Tuning a nanobody against a Xanthomonadaceae transcriptional regulator

The target, a transcriptional regulator from Xanthomonadaceae or one domain of it: MVLTIGINMVFTIPMNPVEHAIEILGSAAALARACHQKPQAITRWRRSGRVPAHHAAAIESATGGTVSRHALRPDVFGAASDTQEVA

The starting nanobody: QVQLVESGGGLVQAGGSLRLSCAASGSISSIDNMGWYRQAPGKERELVAAIRWRDGNTYYADSVKGRFTISRDNAKNTVYLQMNSLKPEDTAVYYCAAEDEDGRNIYWGQGTQVTVSS

Predicted structure:
């Protein structure tokens, strides 16, 4: 996350889609179970904000559609039309 | 870089079968998973099936479960999609993709047309 003050453009980075999914599911452990992954993978995903494309569908389903595959992997599925979530 | 070469597309009658192949070459040691996507005209790209390279764990879209099987040949660095009981709604361009760990990079084939006539 970078915040620049002055005449430069100010960047605010809200919660990345992985953190958003964890918030909805209640824990990183819950996300790991939804994806059948070990905790170390979730730690990396939290840091990067990025997941393998084939897990994006499982996360979308587990969050009831609130965190979409478009938010998780816009490079694969296209950008969500109404979301400007953290890259 | 990773290069993907697809084959096996074509025209088939409903109820028929096709087998798609995708051979990977180049810097393939970093590849975590490979899979197939499809896109029909006017529709969004859909993940069809994927296979994790190290353990063979698979994913299938609900629309293809029981009809499609993804498999791999480690010696040839090739994945296959066996498509049985084909329906007109399976008509699309099918793309092979290979993905590094955690989705860091994704590499795409050129696509192969599958057309299922009713």
């Amino acid at each position: 996350m970078v915040l620049t003050i002055g005449i430069n453009m100010v960047f605010t980075i809200p919660m990345n889609p992985v953190e958003h999914a964890i918030e909805i599911l209640g824990s990183a452990a819950a996300l790991a179970r939804a994806c059948h992954q070990k905790p170390q993978a979730i730690t990396r995903w939290r840091r990067s904000g990025r997941v393998p494309a084939h897990h994006a569908a499982a996360i979308e389903s587990a969050t009831g559609g609130t965190v979409s595959r478009h938010a998780l992997r816009p490079d694969v599925f296209g950008a969500a039309s109404d979301t400007q979530e953290v890259a | 870089q990773v290069q993907l070469v697809e084959s096996g597309g074509g025209l088939v009658q409903a109820g028929g079968s096709l087998r798609l192949s995708c051979a990977a070459s180049g810097s393939i040691s970093s590849i975590d998973n490979m899979g197939w996507y499809r896109q029909a005209p006017g529709k969004e790209r859909e993940l069809v099936a994927a296979i994790r390279w190290r353990d063979g764990n698979t994913y299938y879209a609900d629309s293809v479960k029981g009809r499609f099987t993804i498999s791999r040949d480690n010696a040839k660095n090739t994945v296959y999609l066996q498509m049985n009981s084909l329906k007109p709604e399976d008509t699309a361009v099918y793309y092979c993709a290979a993905e590094d760990e955690d989705g860091r990079n994704i590499y795409w084939g050129q696509g192969t047309q599958v057309t299922v006539s009713s």

Residues are numbered sequentially along each chain, not by an antibody scheme. All structures and outcomes here are model predictions, not experimental results.

The starting site combined ring-shaped, nonpolar and basic side chains. The binder's N33 (CDR1), L47 (framework) and A50 (CDR2) surrounded target H54. Its framework residues Y37, L47 and W108 covered target V76 and F77, while framework E44 reached target R69 and H70. From CDR3, E99 formed a salt bridge with target R73, and E101 and D102 paired with target R44. Each round altered the parent, meaning the best design so far.

Round 1 tried E99→F in CDR3, which was predicted to diminish binding sharply. The glutamate had rested against target P52, hydrogen-bonded to the backbone of A53 and paired with R73. Phenylalanine can make neither polar interaction, which probably explains why the variant could not be placed reliably on the target.

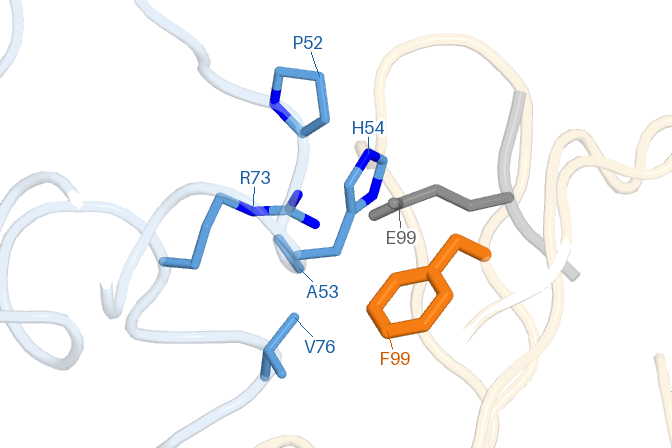
E99→F near target P52, A53 and R73, with the old side chain gray, the new one orange and target residues blue. These views use one predicted model apiece and draw its polar contacts as dashes; the description keeps to bonds found in a majority of the models.

In round 2, D102→W made the modelled interaction much weaker. This CDR3 aspartate had lain against target R44 and W45, with a salt bridge to the first and a hydrogen bond to the second. No dependable binding mode emerged with tryptophan. Either its bulk or the missing charge could have been responsible.

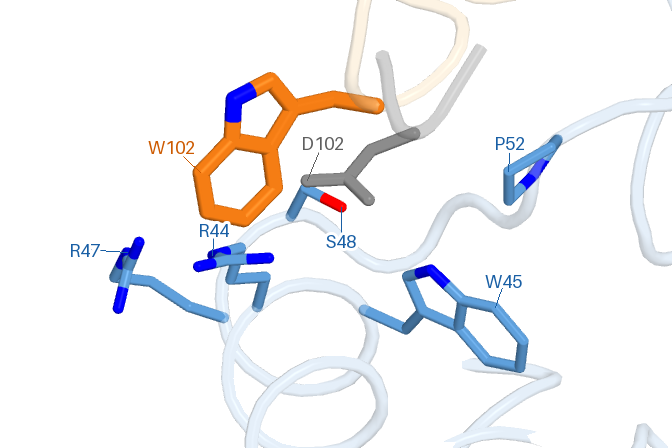
D102→W beside target R44, W45 and S48.

Round 3 combined G103→D and I106→D, both in CDR3, and predicted binding fell steeply. The backbone of G103 had hydrogen-bonded to target R50, while I106 only grazed target R73, D75 and V76. The variant's position was uncertain. Acids might seem suited to a site rich in arginine, but they also need room and can be repelled by neighbours such as D75. Neither substitution could be blamed individually.

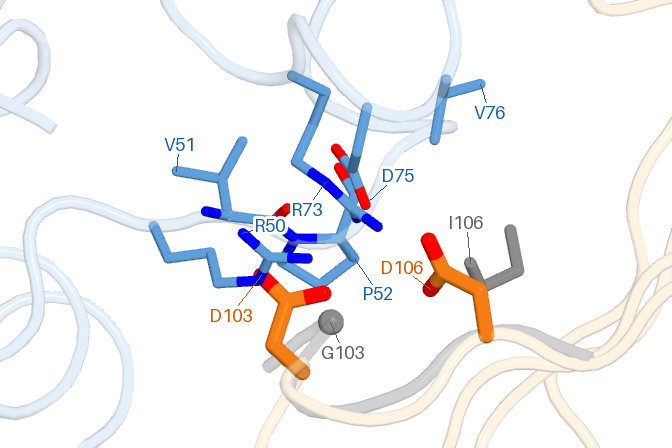
G103→D and I106→D laid onto the parent's pose, near target R50, R73 and D75.

Round 4 introduced R104→W in CDR3, and the modelled interaction weakened greatly. The arginine had merely brushed target R50, yet the tryptophan variant had no convincing placement. So light a contact did not explain the loss, though a change in loop shape might have.

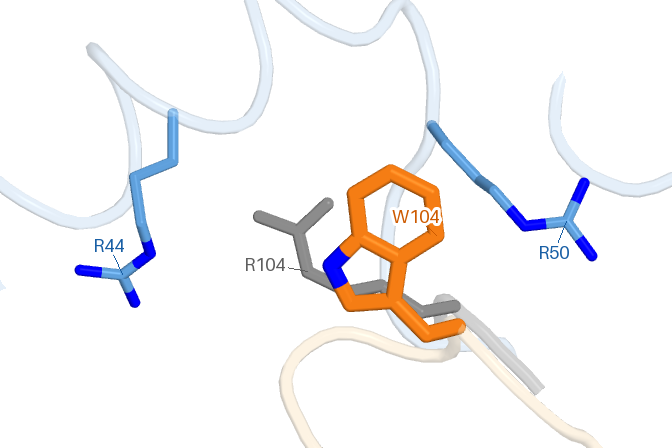
R104→W laid onto the parent's pose, near target R44 and R50.

With D102→N in round 5, predicted binding was essentially unchanged. Asparagine gave up the salt bridge to target R44 and the hydrogen bond to W45, keeping only light contact there. Elsewhere, binder E44 settled against target H70 and binder L47 left target F77. The charge at 102 therefore looked dispensable, suggesting that size had been tryptophan's problem. The parent was retained.

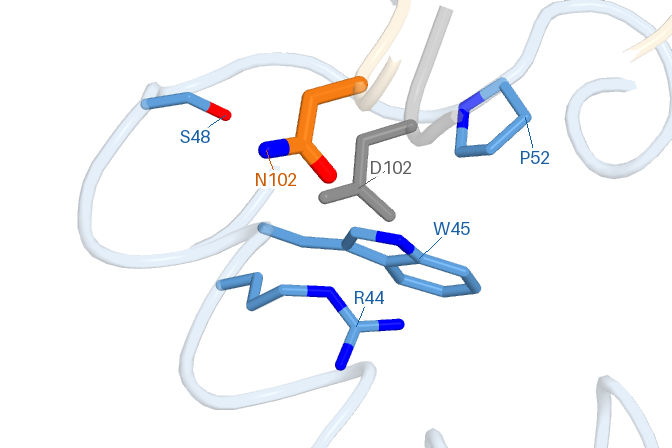
D102→N beside target R44, W45 and S48.

Round 6 paired D102→W with G103→I, a combination predicted to diminish binding severely. The parent had used these positions to engage target R44, W45 and R50, whereas the variant found no trustworthy fit. Adjacent bulky residues may have crowded the loop, but tryptophan alone had done similar harm, so isoleucine's effect remained unknown.

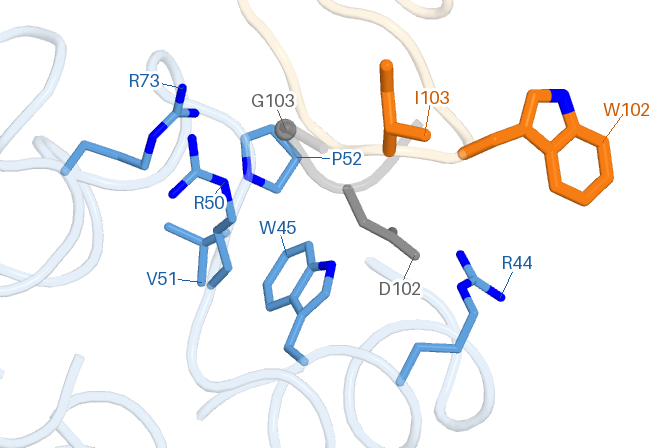
D102→W and G103→I laid onto the parent's pose, near target R44, W45 and R50.

Round 7 made the substitution G103→A, and the modelled interaction got stronger. Alanine preserved the backbone hydrogen bond to target R50. In CDR2, R52 and Y59 gained hydrogen bonds to target Q37, and Y59 also came against target H55. Meanwhile, binder L47 left target F77, and D102 lost its close fit with target R44 and its bond to W45. Alanine restricts the backbone more than glycine does, so it may have steadied CDR3 and shifted how the whole binder sat. This variant became the parent.

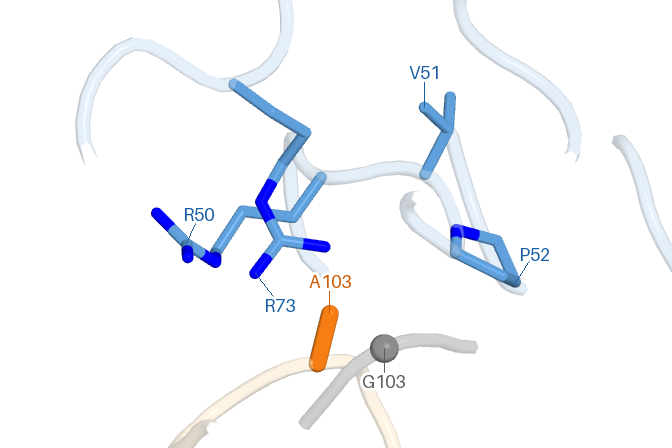
G103→A near target R50, V51, P52 and R73.

In round 8, N33→R in CDR1 and I106→L in CDR3 together brought a large drop in predicted binding. N33 had sat against target H54, and I106 had been peripheral. The variant could not be positioned with any certainty. A long, positive side chain may fit poorly beside that histidine, although the leucine could also have contributed.

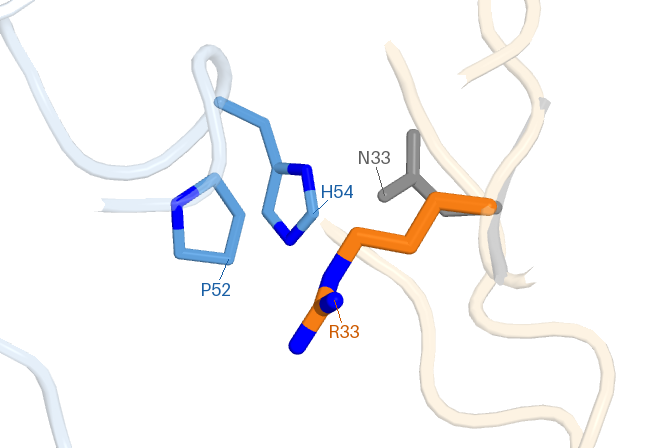
N33→R laid onto the parent's pose, near target P52 and H54.

Round 9 tested E99→V with R104→V, which left the modelled interaction far weaker. Binder R104 had no lasting contact in this parent, but E99 still held target R73 and the A53 backbone. No reliable complex was obtained. Losing those polar links was a plausible cause, although round 4 had shown that position 104 was sensitive too.

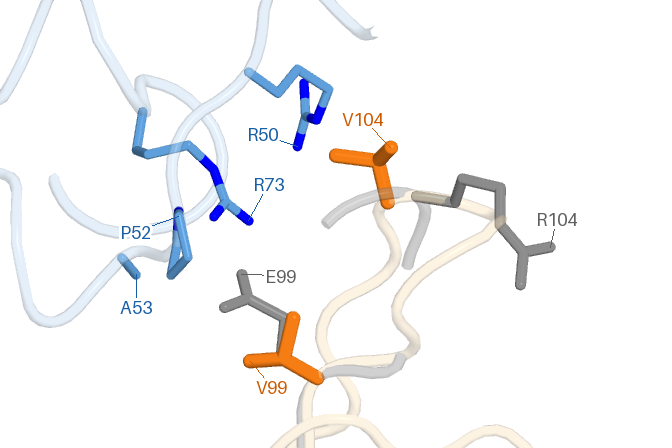
E99→V and R104→V laid onto the parent's pose, near target R50, A53 and R73.

E101→Y, the CDR3 substitution of round 10, was predicted to diminish binding greatly. By then the glutamate only skimmed target R44, yet the tyrosine variant had no well-defined binding mode. Direct contacts offered little explanation, though a negative charge may have been useful near this basic surface.

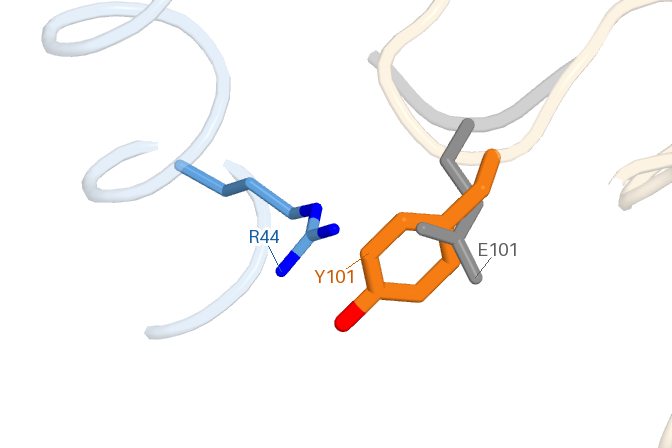
E101→Y laid onto the parent's pose, near target R44.

Round 11 brought together E99→S and I106→D, and the modelled interaction again became much weaker, with no credible placement. Serine is polar but short and uncharged, so it probably could not replace glutamate's links to target A53 and R73. The aspartate, replacing a residue that had lightly touched the target near D75, may have added to the loss.

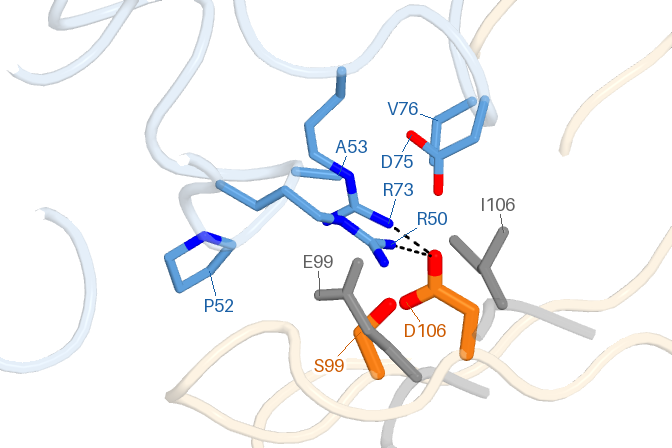
E99→S and I106→D near target A53, R73 and D75.

Round 12 turned to CDR2 with R52→E and W53→T, which together were predicted to boost binding. Binder R52 had hydrogen-bonded only to target Q37, whereas glutamate reached Q37, H54 and H55. A carboxylate can accept hydrogen bonds from both amide and histidine side chains, making it a natural partner for this patch. Neither residue at binder position 53 made persistent contact. The contacts pointed to glutamate, but the pair was not separated, and both substitutions were carried forward.

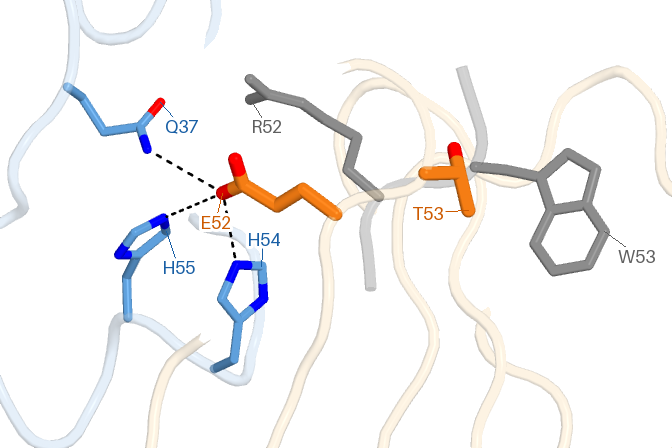
R52→E and W53→T near target Q37, H54 and H55.

Round 13 repeated E101→Y on the new parent, and the modelled interaction got weaker, though less drastically than in round 10. Neither side chain had a stable contact with the target, so contacts again left the result unexplained. An indirect effect on loop shape or overall charge would fit both rounds.

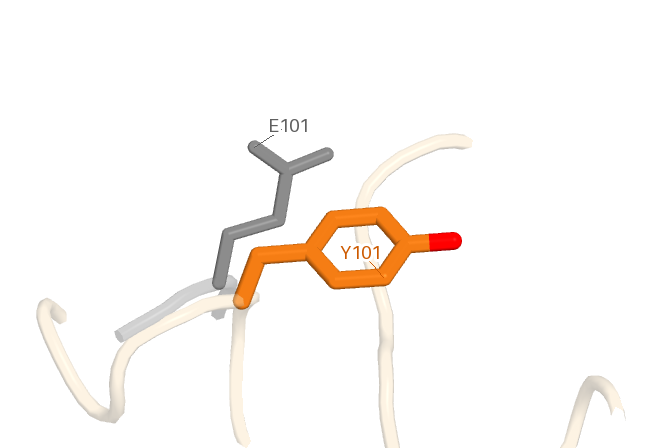
E101→Y, with no target residue close enough to be drawn.

In round 14, the reversions E52→R and A103→G cut predicted binding heavily. Arginine only grazed target Q37, where glutamate had bonded to Q37, H54 and H55. Glycine kept the backbone bond to target R50, but binder Y59 lost its hold on Q37 and H55. Binder E101 and D102 regained contacts with target R44, as did L47 with F77, evidently without compensating. This suggested that the CDR2 contacts mattered more, and that T53, which remained, could not sustain the gains alone.

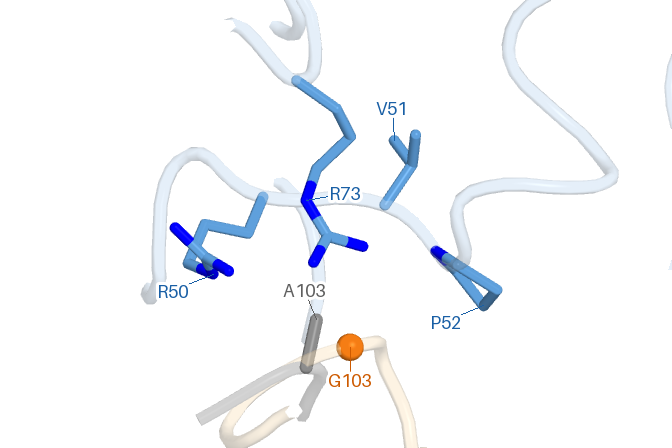
A103→G near target R50, V51, P52 and R73.

Round 15 combined N33→K with Y59→F and was predicted to diminish binding substantially. Lysine lay against target P52 as well as H54. Phenylalanine stayed against target H54 and H55 but, lacking tyrosine's hydroxyl, lost the hydrogen bond to Q37. That loss, the added positive charge or both could have been responsible.

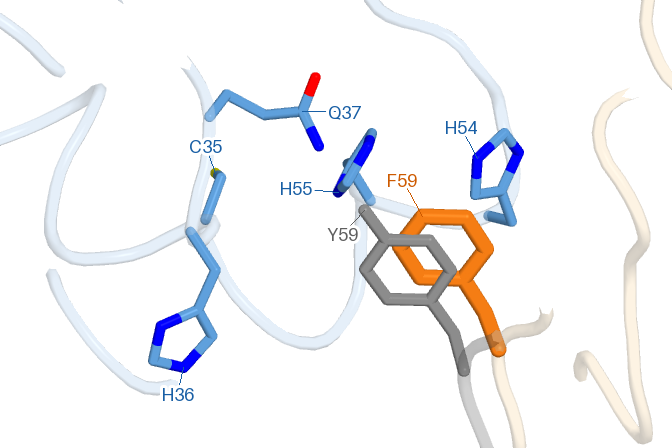
Y59→F beside target Q37, H54 and H55.

Y59→F was paired with I106→D in round 16, and the modelled interaction was far weaker. The bond to target Q37 disappeared again. The previously peripheral position 106 now formed salt bridges with target R50 and R73, but also put a negative charge close to D75. Binder Y37 gained contacts with target A53 and the H54 backbone, and E101 met target R44. These additions apparently could not offset the missing hydroxyl, the repulsion or their combination.

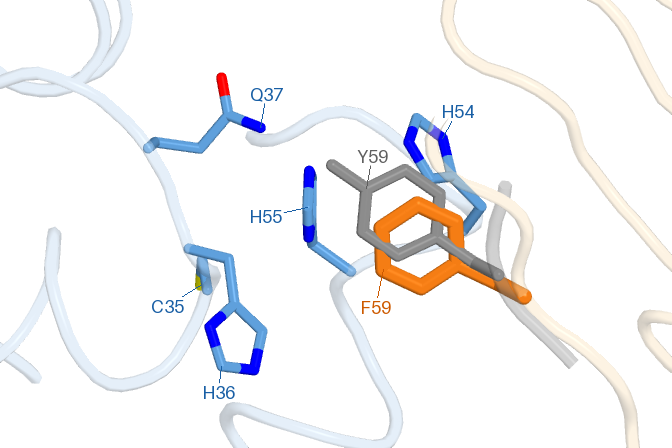
Y59→F near target H36, Q37, H54 and H55.

Round 17 made the CDR2 substitution N57→K, which was predicted to boost binding. Asparagine had made no sustained contact, whereas lysine hydrogen-bonded to the backbone of target H36. Its length probably let the amino group reach a carbonyl that asparagine could not. Binder Y37 also gained a hydrogen bond to the backbone of target H54. The substitution was kept.

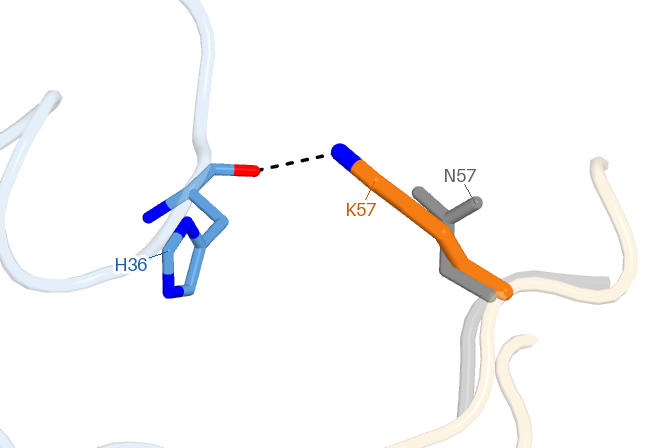
N57→K beside target H36.

The best design overall carried R52→E, W53→T, N57→K and G103→A. Its interface was modelled with confidence, and its predicted binding was far stronger than that of the starting nanobody.

Its sequence: QVQLVESGGGLVQAGGSLRLSCAASGSISSIDNMGWYRQAPGKERELVAAIETRDGKTYYADSVKGRFTISRDNAKNTVYLQMNSLKPEDTAVYYCAAEDEDARNIYWGQGTQVTVSS

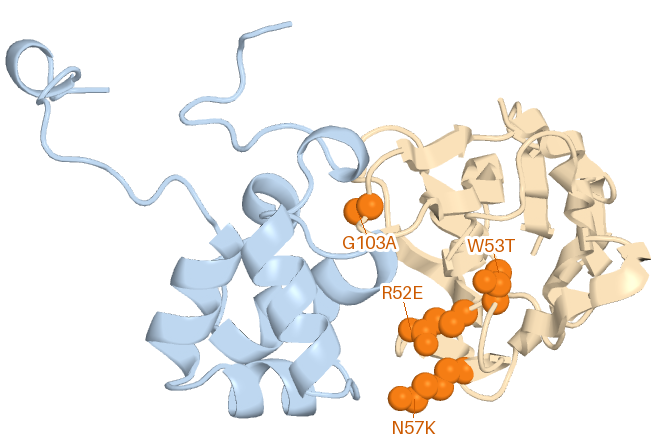
The final complex, with the target pale blue, the binder pale orange and side chains that differ from the start as orange spheres.

For this target, the predictions favored a CDR2 matched to the patch formed by target H36, Q37, H54 and H55. That meant an acidic hydrogen-bond acceptor at binder position 52, a long donor at 57 and a ring bearing a hydroxyl at 59. Binder N33, L47 and A50 surrounded target H54, while the aromatic Y37 and W108 covered the nonpolar patch at target V76 and F77. The framework added hydrogen bonds from E44 to target H70, and from Y37 and R45 to the target backbone.

In CDR3, the predictions favored glutamate at 99 to link target R73 and the A53 backbone, alanine at 103 with its backbone bonded to target R50, and a compact polar residue at 102, charged or not. They argued against aromatic replacements at 99, 101, 102 and 104, even where the original residue made little contact. Long basic residues at 33, phenylalanine at 59 and aspartate at 106 also warranted caution, although each was tested only alongside another substitution.